The target is the putative lichenan-specific phosphotransferase enzyme IIA component from Aerococcus christensenii.

Target sequence: MEEELLSTIMTIIMKSGQAKDACYRALQAAKKGEETATLLQEATDFMNEAHQAQTTLMSQEASGVEFKLSLLVVHAQDHLMTTLTYMDLVKELIALYEQGQIKRD

Starting binder sequence: SLKEIIKVMEEIKERFEKAASKIRHKAANNGSSGEVKKELEKIREDVKEFIREKLKDNKELEIIMIDSIDEDIDLLIEVLDD

Structure prediction before any mutation:
């Protein structure tokens, strides 16, 4: 049903956003010399949920379900992609703080 | 089509992965927050130029993606500036 497709699309968007927020908080923690591992694990868990929802969406498309919400699908895919790249950059910045390569607070 | 848009997004992801690698290498040789910010600004502009070229026929998507890139990079630079 279209409600199930919309729910899947919204899950991708929401879980990607939660992952990005956890990554940002981890970066702020790294700058302050605080532990980051728990927040990074939360970000990973949220991204795993977003990936599962993306797999569900692709399976629904492969079974011939019509997508009438193409802008929302594109927006969800954009959120997933930008979150992945954001996480990669944040992890590199965190490593720089932890190695003393840039100044902490 | 969705397939074409996903392909564009994968190319953007590759550009960011290369930028992350450059940040890692610069830190190993001569890391400073100024150099990291320079790399972040460089990837911001590189990706925005790519988006403008590849999505020139879809202005709504172009605007959405450019705004998302700018917001993400701005937040990272803000942490580095503080």
């Amino acid at each position: 049903m279209e409600e199930e497709l919309l729910s899947t699309i919204m899950t991708i968007i929401m879980k990607s956003g939660q992952a990005k927020d956890a990554c940002y908080r981890a970066l702020q923690a790294a700058k302050k010399g605080e532990e980051t591992a728990t927040l990074l694990q939360e970000a990973t868990d949220f991204m795993n949920e977003a990936h599962q929802a993306q797999t569900t969406l692709m399976s629904q498309e492969a079974s011939g379900v019509e997508f009438k919400l193409s802008l929302l699908v594109v927006h969800a895919q954009d959120h997933l992609m930008t979150t992945l790249t954001y996480m990669d950059l944040v992890k590199e910045l965190i490593a720089l703080y932890e190695q003393g390569q840039i100044k902490r607070d | 089509s969705l397939k074409e848009i996903i392909k564009v997004m994968e190319e953007i992801k590759e550009r960011f992965e290369k930028a992350a690698s450059k940040i890692r290498h610069k830190a190993a040789n001569n890391g400073s927050s100024g150099e990291v910010k320079k790399e972040l600004e460089k990837i911001r502009e590189d990706v925005k130029e790519f988006i403008r070229e590849k999505l020139k026929d879809n202005k709504e998507l172009e605007i959405i993606m450019i705004d998302s890139i700018d917001e993400d990079i701005d937040l990272l630079i803000e942490v580095l500036d503080d």

All structures here are computed, and every effect on binding is a judgment drawn from a model of the interface, not a measurement.

What does A27G, in the binder's first helix, do to the starting design?

Prediction: Affinity rises. The alanine rests against the target's L96, whereas glycine only grazes L96 and Q101. Nearby, binder I23 gains a contact with target L93. Removing the methyl group may let this part of the helix settle closer to the target's hydrophobic surface. This variant becomes the parent.

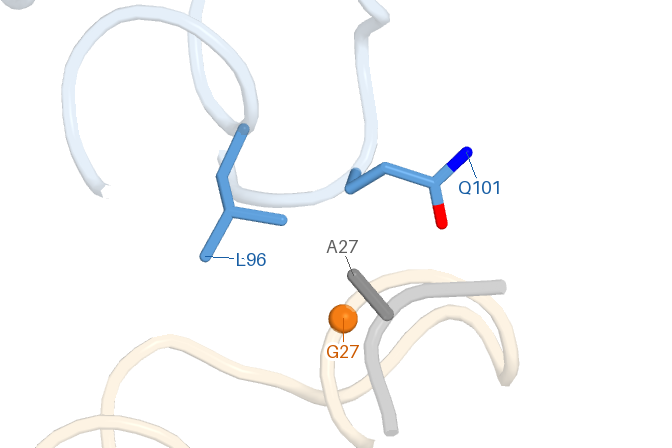
The A27G site with target L96 and Q101, showing the old side chain in gray, the new residue in orange and the target's residues in blue. Here and below, any dashes link polar atoms that lie close in one sampled model; only those that persist from model to model count as bonds in the text.

How does the parent respond to E60M in its third helix?

Prediction: Affinity is essentially unchanged. Glutamate and methionine both just brush the target's L71. The position seems too peripheral for a hydrophobic side chain to offer anything over a charged one, and the parent keeps E60.

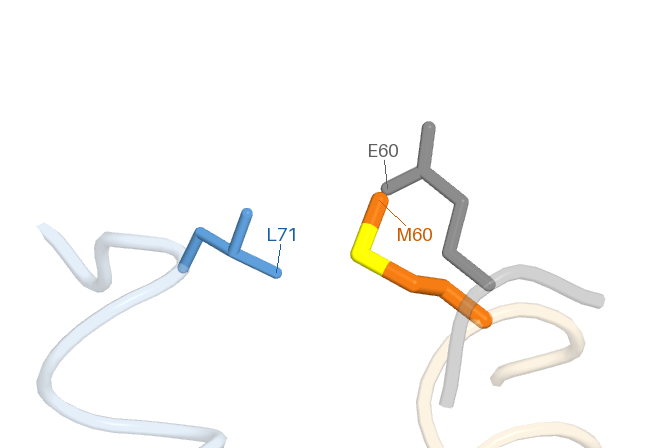
Close-up of E60M beside target L71.

What about N30G, in the loop after the binder's first helix?

Prediction: There is no appreciable shift in affinity. The asparagine has no lasting contact with the target, and glycine comes only fleetingly near the target's Q101. Binder I23 loses its contact with target L93 at no evident cost, which cautions against crediting that contact alone for the effect of A27G. The mutation is not kept.

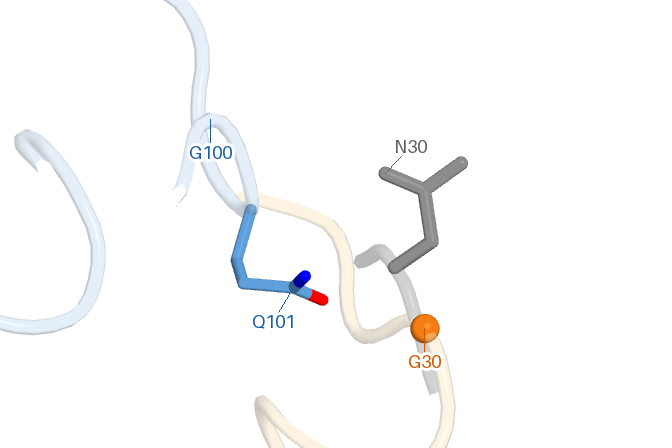
The N30G site with target G100 and Q101.

What happens with D72I, in the binder's third helix?

Prediction: Affinity rises sharply. The aspartate lies against the target's K20 and Y86 and forms a salt bridge with K20. Isoleucine gives up that bridge and sits against T85 and Y86. The target's K20 finds other partners, pairing with binder E71 and touching binder L75, and binder I6 meets target Q77. Binder K13, L40 and L61 lose their contacts with target T85, L89 and V74, respectively.

A likely reading is that the surface around the target's Y86 suits a hydrocarbon side chain better than a carboxylate, which is costly to strip of water, while the neighboring glutamate can satisfy the lysine. D72I joins A27G in the parent.

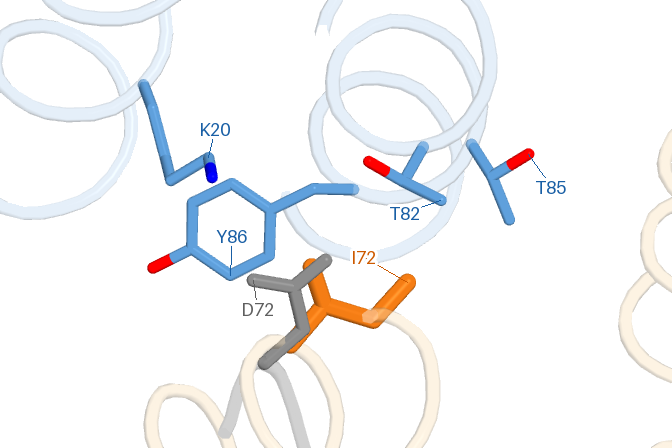
Close-up of D72I among target K20, T82, T85 and Y86.

How does L2F, at the start of the binder's first helix, fare?

Prediction: This mutation raises affinity. Leucine contacts the target's E61 and V73, while phenylalanine lies across V73 and V74. Binder I12 now engages target M81, and binder L61 returns to target V74. Contacts from binder I6 to target M58 and from binder I64 to target D78 disappear, as does a close approach between like charges on binder E17 and target D88. The broad ring plausibly covers the valines better, though the shifts elsewhere may contribute. The parent now carries A27G + D72I + L2F.

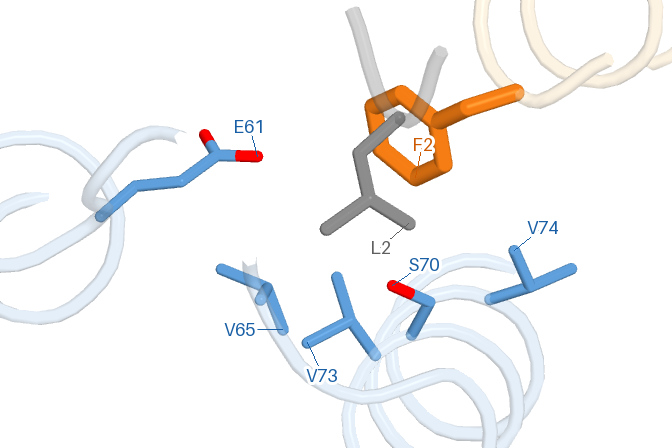
The L2F site with target E61, V65, S70, V73 and V74.

Does I12L, further along the same helix, make a difference?

Prediction: Affinity falls steeply. Both isomers contact the target's M81, but with leucine in place, binder M9 no longer does. Moving the side chain's branch point may disturb the fit around this methionine, although so small a change in contacts does not fully explain so large a drop. I12 stays.

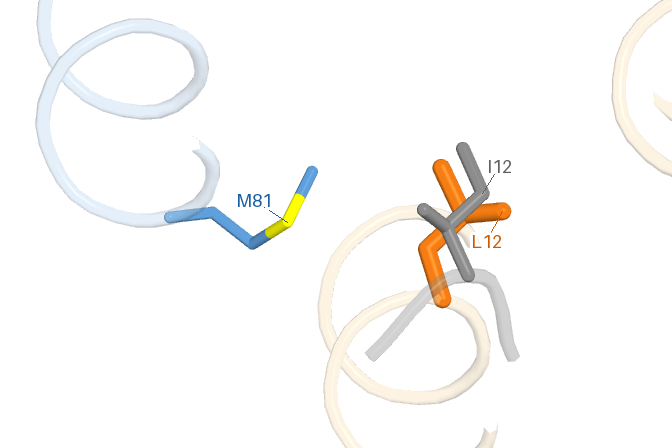
Close-up of I12L next to target M81.

What follows from M65P in the binder's third helix?

Prediction: The result is a large fall in affinity. Methionine only skims the target's D78, and proline presses against it. Binder K13 gains contact with target M81, binder I63 replaces L61 against target V74, and binder E17 again approaches the like-charged target D88. Proline cannot donate a backbone hydrogen bond, so it may distort the helix enough to outweigh any new contact. The parent retains M65.

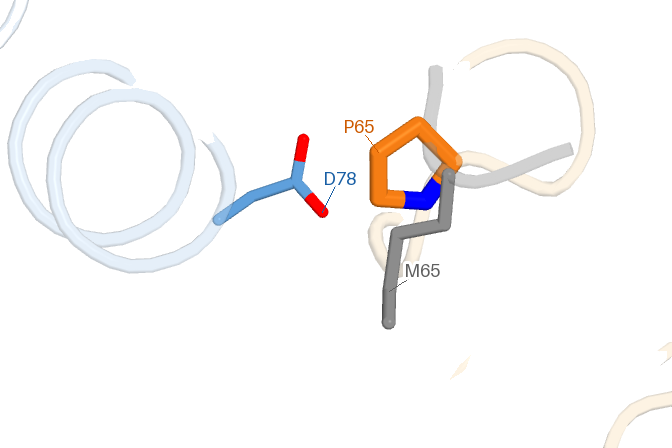
The M65P site beside target D78.

How does L80F, near the binder's C terminus, compare with the parent?

Prediction: Affinity falls. Leucine touches the target's L93, and phenylalanine keeps that contact while extending to Y97 and I102. The added contacts do not account for the decline. The ring may simply be an awkward fit here, and the mutation is dropped.

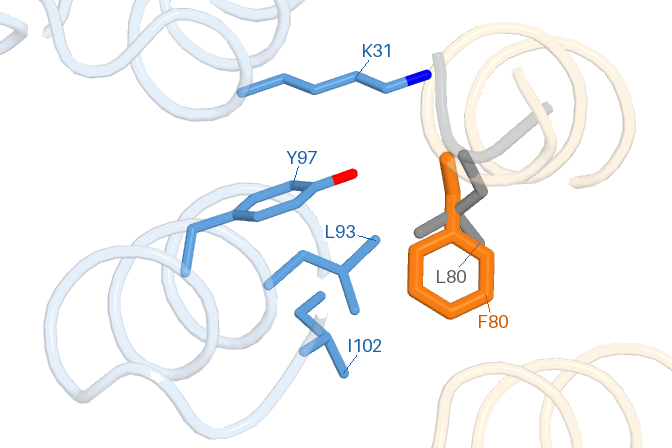
Close-up of L80F with target K31, L93, Y97 and I102.

What is the effect of A20V in the binder's first helix?

Prediction: The variant has lower affinity than the parent. Alanine makes only glancing contact with the target's L89 and E92, whereas valine sits firmly against both. Its extra bulk could hold the helix away from the target, and its branching near the backbone is less suited to a helix. A20 remains.

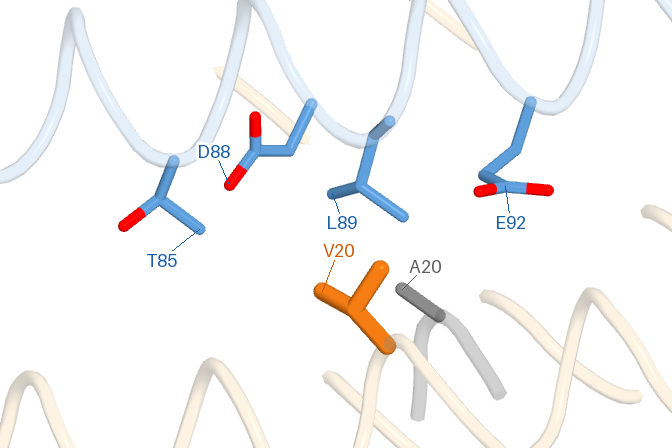
The A20V site with target T85, D88, L89 and E92.

And F16Y, one turn earlier in that helix?

Prediction: Affinity goes down. Tyrosine lies against the target's T85 and L89 just as phenylalanine does, so the contacts offer no explanation. One possibility is that the added hydroxyl is unwelcome in a largely nonpolar spot where it finds no hydrogen-bond partner on the target. The parent keeps F16.

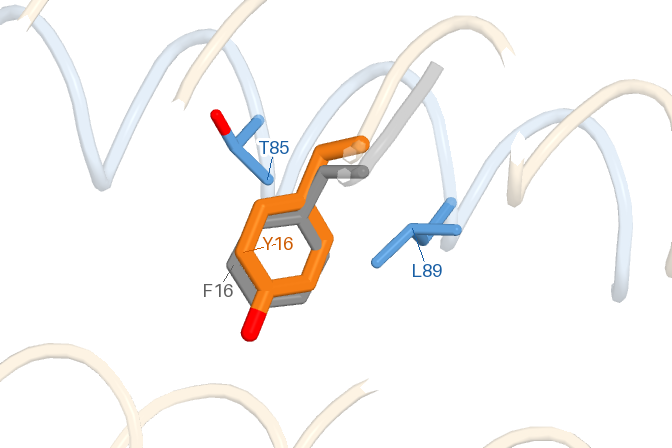
Close-up of F16Y against target T85 and L89.

What does L75T do in the binder's third helix?

Prediction: It lowers affinity. Leucine spans the target's K20, Y24 and Y86, while the shorter threonine reaches the tyrosines but misses K20. Also lost are the salt bridge from binder E71 to target K20, the contact of binder L76 with target V90, and the hydrogen bond from binder E78 to target Y24. Leucine's length probably helps hold this cluster together, and it is retained.

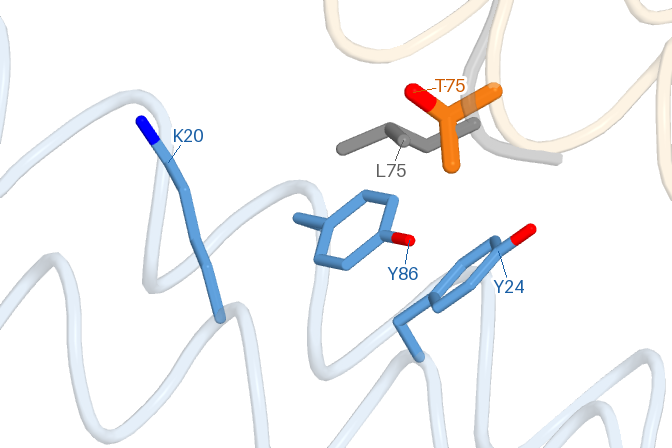
The L75T site with target K20, Y24 and Y86.

How does the binder take to E78R, toward the end of the third helix?

Prediction: A fall in affinity follows. Glutamate forms a hydrogen bond with the target's Y24, whereas arginine only leans on that residue. Elsewhere, binder K13 meets target M81, and binder E17 comes near the like-charged target D88. The lost bond, the reversed charge or these shifts could be responsible, and this variant cannot separate them. It is set aside.

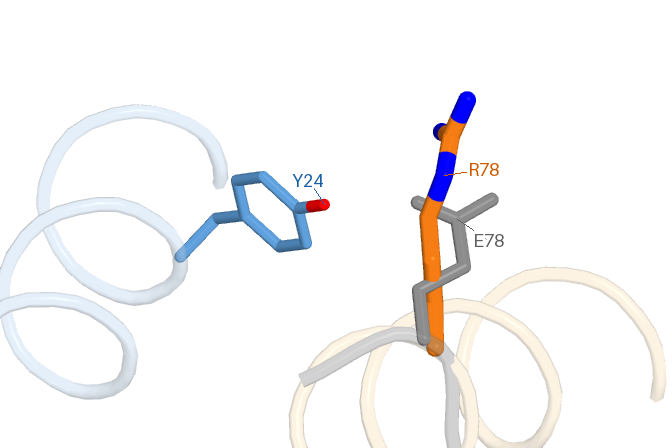
Close-up of E78R beside target Y24.

Where does L75A leave the binder?

Prediction: Affinity is below the parent's. Like threonine, alanine still touches the target's Y24 and Y86 but loses leucine's contact with K20, and binder E71 again loses its salt bridge to that lysine. Since a polar and a nonpolar replacement share these losses, insufficient reach is a likelier cause than polarity alone. L75 stays.

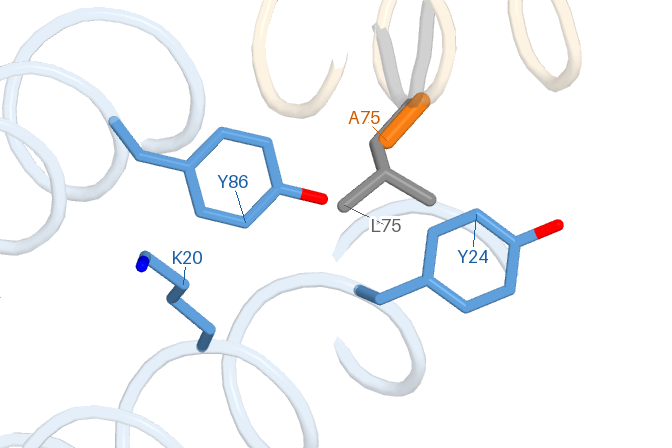
The L75A site among target K20, Y24 and Y86.

What comes of the binder mutation E78A?

Prediction: Affinity holds about level. The hydrogen bond to the target's Y24 is gone, and alanine scarcely reaches the tyrosine. That bond therefore appears dispensable, which suggests that the fall with E78R comes from something arginine introduces, such as its bulk or positive charge. With no gain on offer, the parent keeps E78.

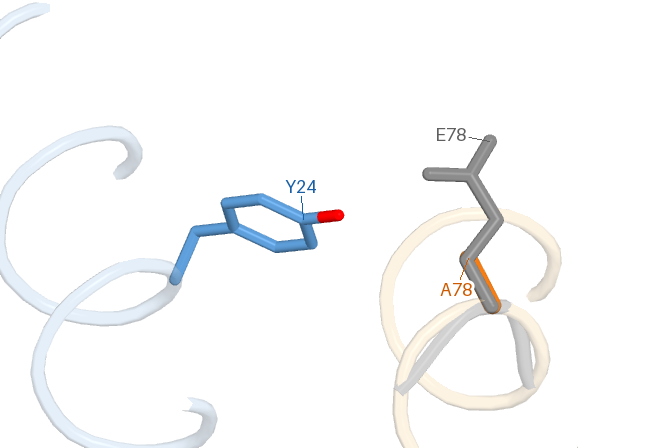
Close-up of E78A with target Y24.

How does F16H perform in the binder's first helix?

Prediction: Affinity declines. Histidine keeps phenylalanine's contact with the target's T85 but loses the one with L89. A smaller, more polar ring is probably a poorer cover for this surface. As with tyrosine, being aromatic does not seem to be enough, and the parent is unchanged.

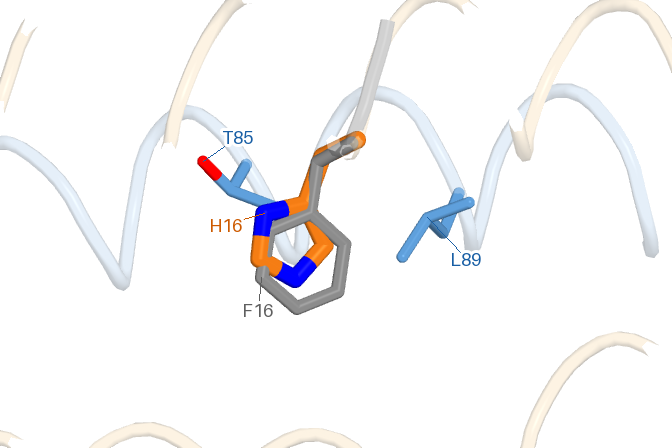
The F16H site with target T85 and L89.

What if the mutation at that position is F16R?

Prediction: Affinity falls. Where phenylalanine rests on the target's T85 and L89, arginine turns away from L89. It forms a salt bridge with target D78, makes hydrogen bonds to T85 and the backbone of M81, and lies along M81 and T82. Binder I12 loses target M81, while binder K13, A20 and I64 gain contacts with target M81, L89 and D78, respectively.

The new polar bonds apparently do not repay the cost of burying a charge and disturbing the hydrophobic contacts. Every replacement tried here is more polar than phenylalanine and lowers predicted affinity, so F16 stays.

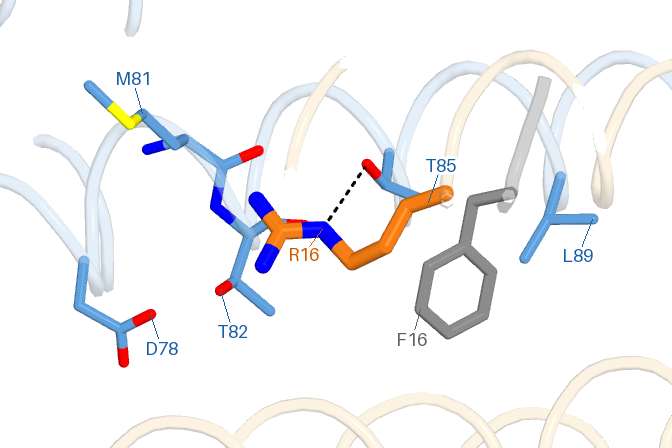
Close-up of F16R with target D78, M81, T82, T85 and L89.

The best design overall is L2F + A27G + D72I, with a confidently modelled interface and a predicted affinity far above that of the starting binder.

Final binder sequence: SFKEIIKVMEEIKERFEKAASKIRHKGANNGSSGEVKKELEKIREDVKEFIREKLKDNKELEIIMIDSIDEIIDLLIEVLDD

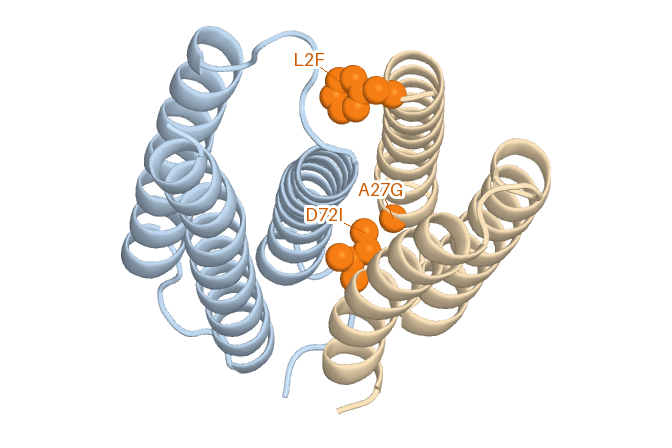
The whole final complex, with the target in pale blue, the binder in pale orange and the side chains that differ from the start as orange spheres.

What does this target want from a binder?

The predictions favor well-fitted hydrophobic side chains along the binder's first and third helices. In the first, they favor an aromatic ring at position 2 over the target's V73 and V74, isoleucine at 12 sharing target M81 with binder M9, and phenylalanine at 16 on target T85 and L89. Small residues do better at binder positions 20 and 27, with alanine preferred to valine and glycine to alanine, respectively.

In the third helix, the largest predicted gain comes from isoleucine at 72, which in the final model meets the target's T82, T85 and Y86. Binder position 75 favors leucine, long enough to span target K20, Y24 and Y86, and position 80 favors leucine over phenylalanine against target L93. Binder L76 and V79 extend this hydrophobic face, and salt bridges join binder E71 to target K20 and binder R24 to target E92, though none of these binder residues is tested by mutation. Binder positions 30 and 60 tolerate the changes tried, and 78 accepts alanine.

The predictions argue against polar groups at binder position 16, aspartate at 72, short side chains at 75, arginine at 78, proline at 65 and even the conservative swap to leucine at 12. Extra contacts and salt bridges do not by themselves raise predicted affinity, and a snug nonpolar fit appears to matter more.